# Nanobody edits against an ABM domain-containing protein from Sordariomycetes

Target, the ABM domain-containing protein: MSASKPELAFQVTIHLAPEDVDKFLEISRPAFERIKSEPGLTFFELYRSPEDPGALSWSEKWTESIEYILQEHVNKDYMKEYLAATEPMFTKPREVKFLNPIGPPFYYQKA

Starting nanobody binder, numbered sequentially: QVQLQESGGGLVQAGGSLRLSCAASGNDKSFDLMGWYRQAPGKEREFVAAITWDGETVYADSVKGRFTISRDNAKNTVYLQMNSLKPEDTAVYYCASMSFAYWGQGTQVTVSS

Predicted structure:
């Protein structure tokens, strides 16, 4: 029997002026709430860098392909609004890595 | 704002090659993830290839091994080298900034049999 649908993970780091971090979180919150309703999204977590107060990173996992993300997801209205509102705040280009989860036993989340 | 201008389209025989260029101007922070899409008559626009700022690439299955996306960050320019072209590749090709959802006006590629 064929394997299940491919899983995609990607990791993003953005760079802001340190004083803009709270504003970024406020502006981006509607997109973070809306993305939870996407049937393909299975994980999302946003992180701060302890060494660089202007750097934020996050991980996303999807049951959709990279092609879906680049063709469909980023062009949804709420994603366009999020990108337009937040990208002017970046101090340098976003860093993106596209990854495939290896799966068990290299995945664990305690309830 | 970001402005995108495609060039390099034209008419070519099947099996031939073309190289598309996309010159981007505006805020360079908007050029982190750039891509190419295409739209054939009567079809929805479809993803072709994308490239990150640091050179990671992604391709649609239909073009893997035949098309190569590249970029020159000093010139804010993205390229699509299209080899072994097939009539099915006939479309208007669009350059896009994925992070702002900006699109160029498109360049026509026609592949004759």
């Amino acid at each position: 029997m064929s394997a299940s649908k491919p899983e995609l993970a990607f990791q993003v780091t953005i760079h802001l002026a340190p004083e803009d971090v709270d504003k970024f979180l406020e502006i981006s919150r509607p997109a973070f709430e809306r993305i939870k309703s996407e049937p393909g999204l299975t994980f999302f977590e946003l992180y701060r860098s302890p060494e660089d107060p202007g750097a934020l990173s996050w991980s996303e996992k999807w049951t959709e392909s990279i092609e879906y993300i680049l063709q469909e997801h980023v062009n949804k209205d709420y994603m366009k609004e999020y990108l337009a509102a937040t990208e002017p705040m970046f101090t340098k280009p976003r860093e993106v890595k596209f990854l495939n989860p290896i799966g068990p036993p290299f995945y664990y989340q305690k309830a | 704002q970001v402005q995108l201008q495609e060039s390099g389209g034209g008419l070519v025989q099947a099996g031939g090659s073309l190289r598309l260029s996309c010159a981007a101007s505006g805020n360079d922070k908007s050029f982190d993830l750039m891509g190419w899409y295409r739209q054939a008559p009567g079809k929805e626009r479809e993803f072709v290839a994308a490239i990150t700022w640091d050179g990671e690439t992604v391709y649609a299955d239909s073009v893997k091994g035949r098309f190569t996306i590249s970029r020159d960050n000093a010139k804010n320019t993205v390229y699509l080298q299209m080899n072994s072209l097939k009539p099915e590749d006939t479309a208007v090709y669009y350059c896009a900034s994925m992070s702002f959802a900006y699109w160029g006006q498109g360049t026509q590629v026609t592949v004759s049999s």

All structures and binding effects were computed, not measured.

## D32S, E56Q and M98V

Given these edits, the design was expected to surpass the starting nanobody in binding, and it became the working design. In CDR1, Ser32 gave up the aspartate's salt bridge to target Arg94 but kept a hydrogen bond to that residue's backbone, and it removed a negative charge near target Glu87. In CDR2, Glu56 had rested against target Lys97, whereas Gln56 lay against target Phe98 and hydrogen-bonded to its backbone. In CDR3, Val98 only grazed target Leu70 and Val74, where methionine had packed. Less repulsion and the new bond may have outweighed the losses.

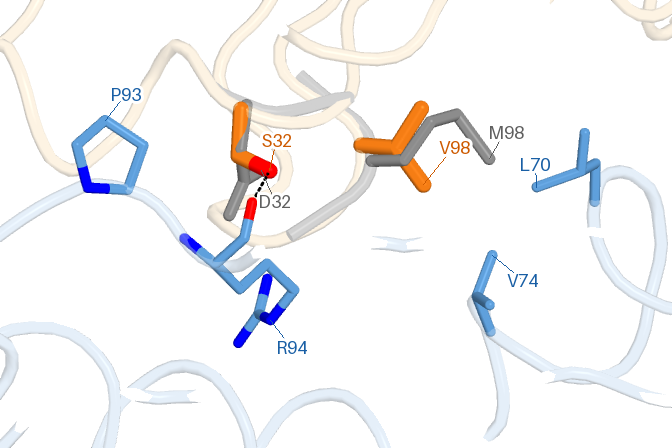
D32S and M98V near target Leu70, Val74, Pro93 and Arg94, with old side chains gray, new ones orange and target residues blue. Only one of the repeated predictions is pictured each time, with dashes for its possible hydrogen bonds; the discussion ignores those that don't recur across predictions.

## K29V, V58N and V98I

The predicted verdict on this trio was a large loss. Binder Lys29 had packed against target Phe90 and Lys92, and binder Val58 against target Ile66, Leu70 and Phe98. Polar asparagine may have suited that hydrophobic patch poorly, but the complex could not be modelled reliably.

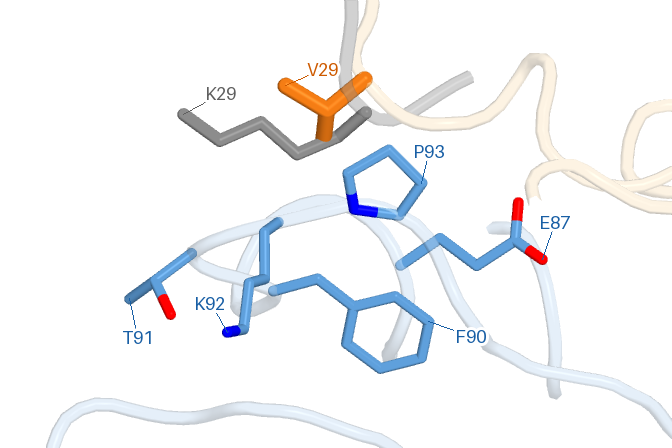
K29V with target Glu87 and Phe90 through Pro93.

## S32Y and Q56W

Once S32Y and Q56W were introduced, the predicted interaction weakened sharply. No dependable binding arrangement emerged. Both replaced residues had hydrogen-bonded to target backbone, at Arg94 and Phe98, and large aromatic rings may have fitted those sites poorly.

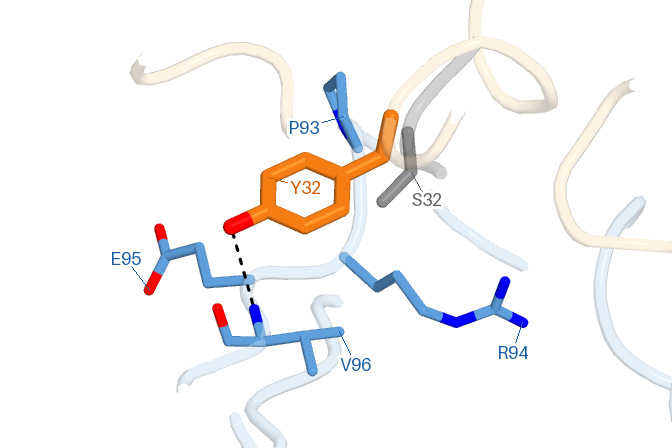
S32Y with target Pro93, Arg94, Glu95 and Val96.

## S30R and V98I

S30R and V98I left the modelled hold on the target about as it was, and neither was kept. Binder Ile98 packed against target Leu70 and Val74 more fully than valine had, and framework Tyr37 also settled against target Leu70. In CDR1, Arg30 merely brushed target Glu87, as serine had, along with Pro88. The added packing brought no evident net benefit.

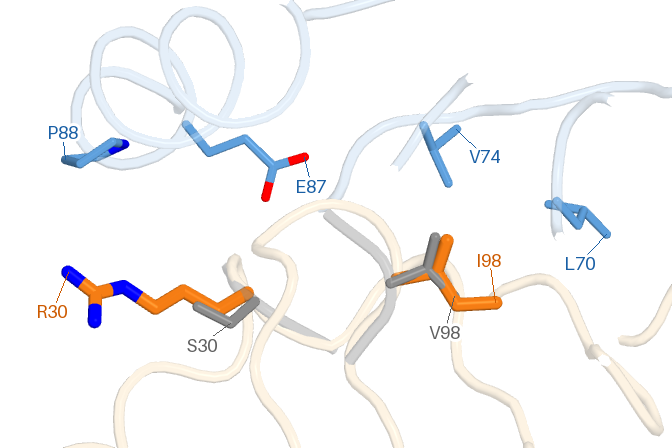
V98I and S30R with target Leu70, Val74, Glu87 and Pro88.

## K29S, S30Y and S32Y

In predicted binding, this design was severely impaired. Binder Ser29 only skimmed target Phe90 and Lys92, where the longer lysine had packed. Binder Tyr30 leaned on target Glu87 and binder Tyr32 hydrogen-bonded to it, but the bonds from binder position 32 to target Arg94 and from binder Ser99 to target Glu87 disappeared. The new aromatic contacts apparently could not compensate.

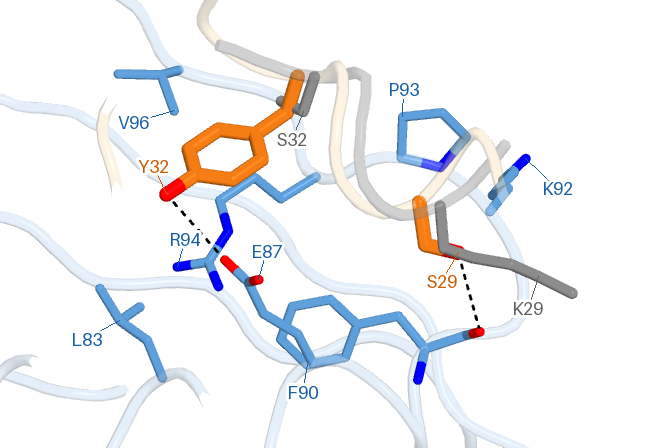
S32Y and K29S with target Glu87, Phe90, Lys92, Pro93, Arg94 and Val96.

## D28N and K29F

Against the target, this CDR1 pair was predicted to perform worse than the working design. Asn28 lost the aspartate's faint contact with target Pro93, and Phe29 lost the lysine's packing against target Phe90 and Lys92. Binder Ser32 also lost its bond to the target Arg94 backbone, suggesting a disturbance along the loop.

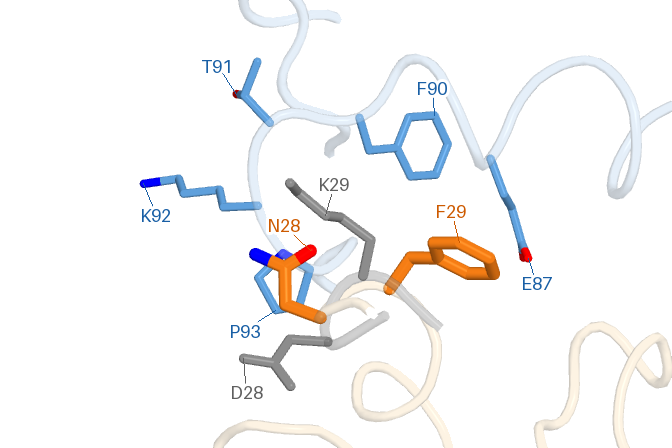
K29F and D28N with target Glu87 and Phe90 through Pro93.

## T57P and F100S

With T57P and F100S, the nanobody was expected to bind better than the working design, and both edits were carried forward. In CDR3, Phe100 had by then no stable target contact, whereas Ser100 hydrogen-bonded to target Glu87. Binder Ser30 gained a bond to the same glutamate as binder Ser99 lost one, and the backbone of framework Asp61 bonded to target Glu67. Small hydroxyl groups plausibly suited the Glu87 carboxylate. CDR2 position 57 made no lasting contact before or after, though proline may have stiffened the loop.

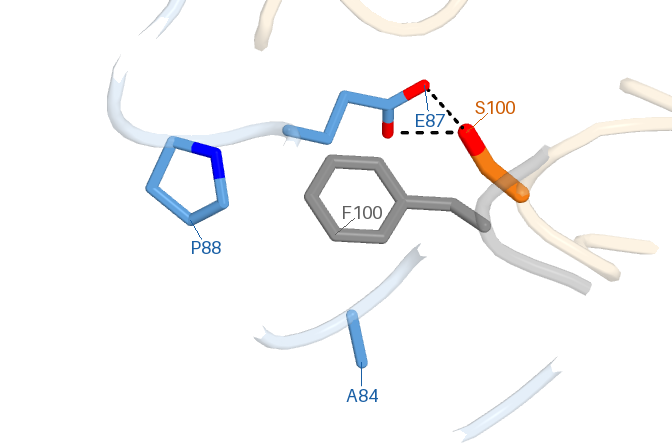
F100S with target Ala84, Glu87 and Pro88.

## S32Q and S100H

The computed verdict on S32Q and S100H was a loss. Binder Gln32 reached target Phe90 and bonded to Arg94, though no longer to its backbone. Binder His100 exchanged the serine's bond to target Glu87 for bonds to target Asn75 and the Leu70 backbone. Binder Ser30 and Ser99 lost their respective bonds to target Glu87 and Arg94, so the new contacts seemed to displace a better network.

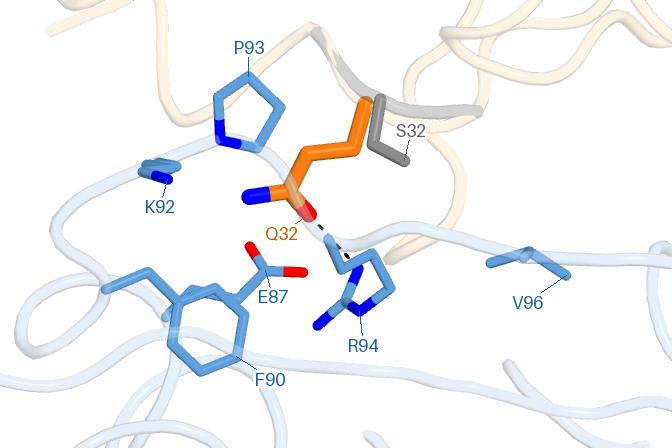
S32Q with target Glu87, Phe90, Pro93 and Arg94.

## A50R and S100G

With A50R and S100G in place, the predicted interaction became far weaker. The model found no trustworthy placement for the binder. In CDR2, Ala50 had lightly touched target Leu70, probably an awkward neighbor for a long, charged arginine, and binder Gly100 lacked the hydroxyl that had bonded to target Glu87.

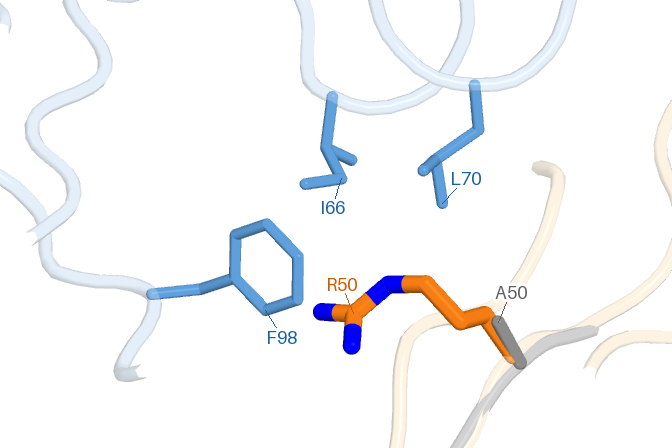
A50R laid onto the earlier design's pose, with target Ile66, Leu70 and Phe98.

## A50G and S99K

These edits left the modelled hold looser than the working design's. Binder Gly50 lost the alanine's light touch on target Leu70. In CDR3, Lys99 lay against target Leu83 and Arg94 without the serine's hydrogen bond to the arginine, putting two positive side chains together. Framework Glu44 also approached target Glu72, so repulsion may have contributed at both sites.

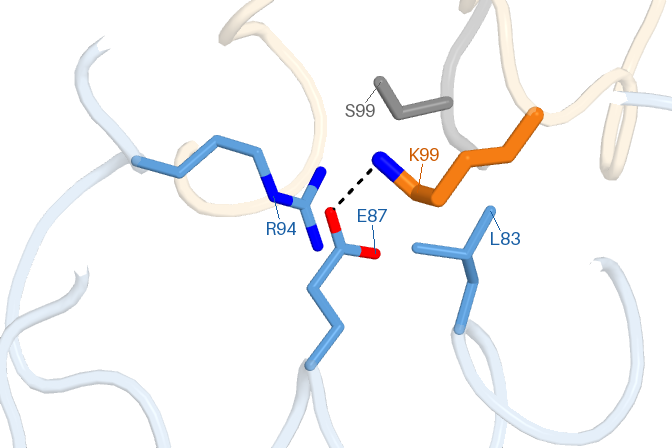
S99K with target Leu83, Glu87 and Arg94.

## K29L and S100D

Predicted binding was greatly impaired by K29L and S100D. The modelled complex was too uncertain to read contacts from. Binder Lys29 had lain along target Phe90, Thr91 and Lys92, while binder Asp100 replaced a hydrogen-bond donor to target Glu87 with a charge likely to repel it.

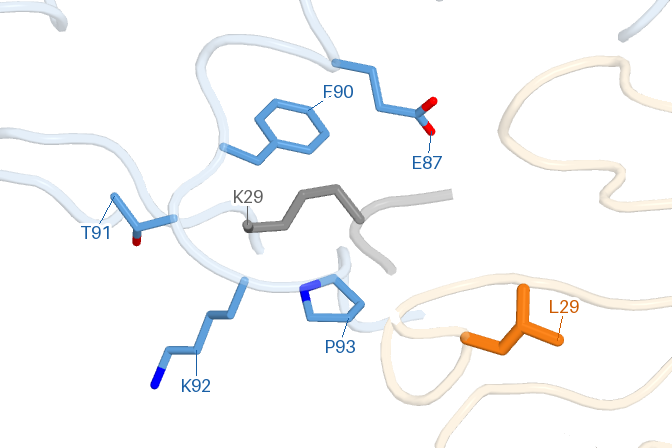
K29L laid onto the earlier design's pose, with target Glu87 and Phe90 through Pro93.

## Q56I and S100K

In the predictions, this design performed far worse than the working design. Binder Ile56 lost both the glutamine's packing and its backbone hydrogen bond at target Phe98. Despite its positive charge, binder Lys100 did not pair with target Glu87 and only grazed target Leu70, Gln71, Val74 and Asn75. Binder Ser30 lost its bond to target Glu87 too. New bonds from binder Ser99 to that glutamate and from binder Lys29 to the target Pro88 backbone were apparently insufficient.

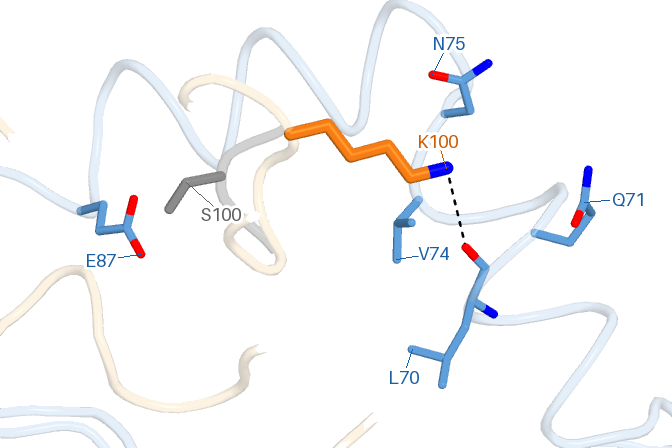
S100K with target Leu70, Gln71, Val74, Asn75 and Glu87.

## D28I and S99L

Given D28I and S99L, the nanobody was expected to outdo the working design in binding, and both edits were kept. Binder Ser99 had touched target Leu83 and hydrogen-bonded to Arg94. Its replacement, Leu99, gave up that bond and nestled against target Val74, Leu83 and Arg94, plausibly filling a largely nonpolar site. Binder Ile28 only brushed target Pro93, like the aspartate, though its contribution was not isolated. Binder Lys29 traded packing on target Thr91 for a bond to the Pro88 backbone, and framework Ala60 met target Glu67.

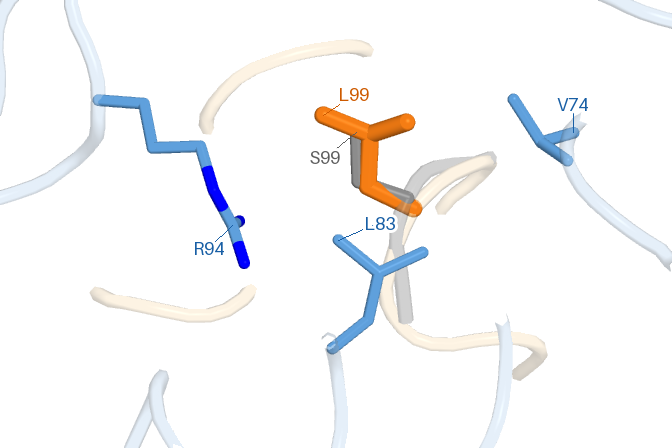
S99L with target Val74, Leu83 and Arg94.

## S30G and S100N

S30G and S100N came out as a predicted loss. Binder Asn100 preserved the serine's hydrogen bond to target Glu87, but binder Gly30 had no hydroxyl to maintain its own. That missing bond was a plausible cause, even though binder Val98 gained packing against target Leu70.

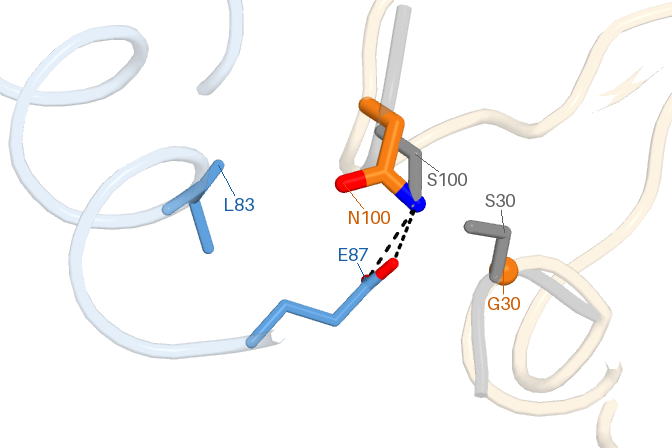
S100N and S30G with target Leu83 and Glu87.

## S30R and S32I

Once these edits were made, the computed interaction weakened greatly. Binder Arg30 lost the serine's bond to target Glu87, and binder Ile32 sat against target Glu95 and Val96 instead of Pro93 and Arg94. The nanobody shifted on the target, and its Lys29 lost the bonds to the target Pro88 and Phe90 backbone. The larger side chains may have pushed CDR1 out of place.

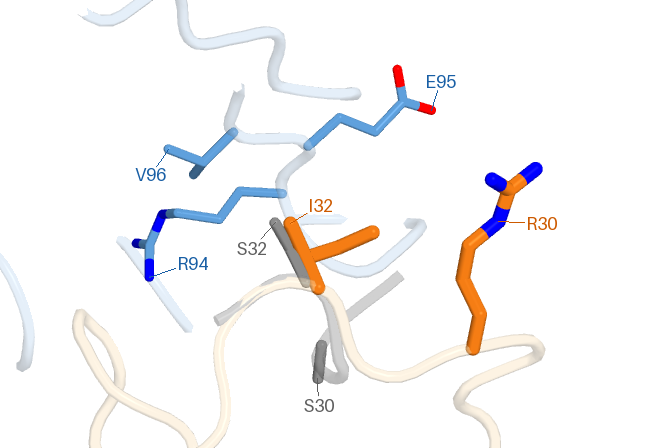
S32I and S30R with target Arg94, Glu95 and Val96, the old binder laid onto the new pose.

## T52I and Q56Y

This CDR2 pair left the predicted hold looser than the working design's. Ile52 covered target Val96 and Phe98 as threonine had. Tyr56 stayed against target Phe98 but lacked the glutamine's bond to its backbone, suggesting that packing alone was not enough. Binder Leu33 and Trp53 also lost packing against target Phe98 and Pro93, respectively.

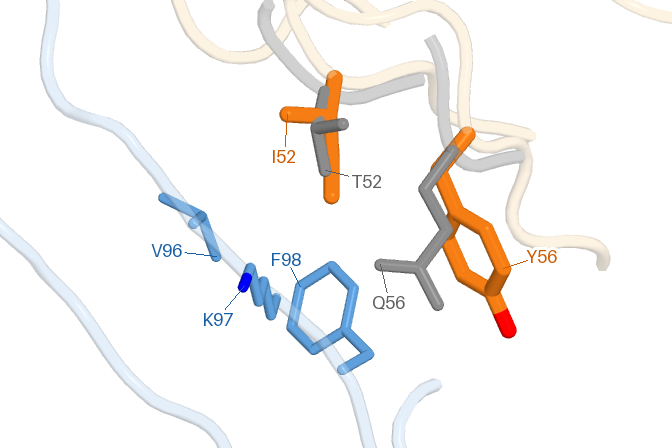
T52I and Q56Y with target Val96, Lys97 and Phe98.

## A50G, T52A and L99P

Modelled binding was heavily impaired in this design. Binder Gly50 no longer reached target Leu70, and binder Ala52 reduced the threonine's packing against target Val96 and Phe98 to a faint touch on the valine. Binder Pro99 kept the leucine's packing partners but may have distorted CDR3, and binder Ser30 lost its bond to target Glu87.

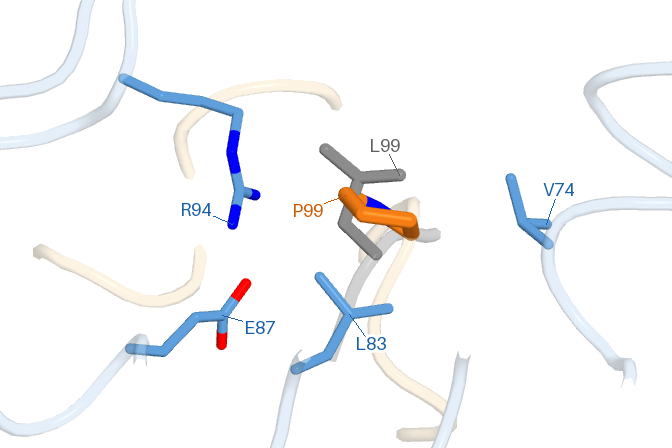
L99P with target Val74, Leu83, Glu87 and Arg94.

## D28I, D32S, E56Q, T57P, M98V, S99L and F100S together

The best design overall was the working design reached with D28I and S99L. It was predicted to bind far better than the starting nanobody, with a confidently modelled interface.

Final sequence: QVQLQESGGGLVQAGGSLRLSCAASGNIKSFSLMGWYRQAPGKEREFVAAITWDGQPVYADSVKGRFTISRDNAKNTVYLQMNSLKPEDTAVYYCASVLSAYWGQGTQVTVSS

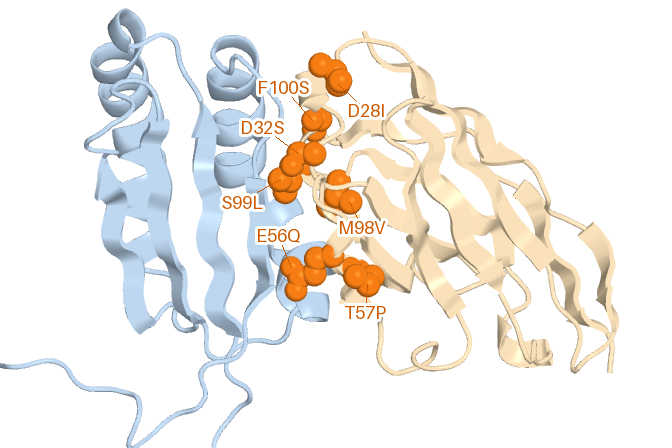
The whole final complex, with the target pale blue, the binder pale orange and side chains that differ from the start as orange spheres.

## What the predictions favored

Because edits always came in groups, preferences at single positions were inferred. The predictions favored small, neutral hydrogen-bond donors around the target's Glu87 and Arg94: binder Ser30 and Ser100 for the glutamate, and Ser32 for the arginine's backbone. Longer donors reached other target backbone, with binder Lys29 at target Pro88 and Phe90, and binder Gln56 at target Phe98.

Moderately sized side chains suited the nonpolar patches: binder Leu99 against target Val74 and Leu83, binder Thr52 against target Val96 and Phe98, and binder Val58 against target Ile66 and Phe98. Framework Tyr37 and Phe47, never edited, met the target helix around Leu70.

The predictions disfavored designs that replaced binder Lys29 or Gln56, enlarged Ser32, changed Ala50, or put a charge at position 99 or 100. Above all, they favored preserving the hydrogen bonds to target Glu87 and the target backbone over adding bulk.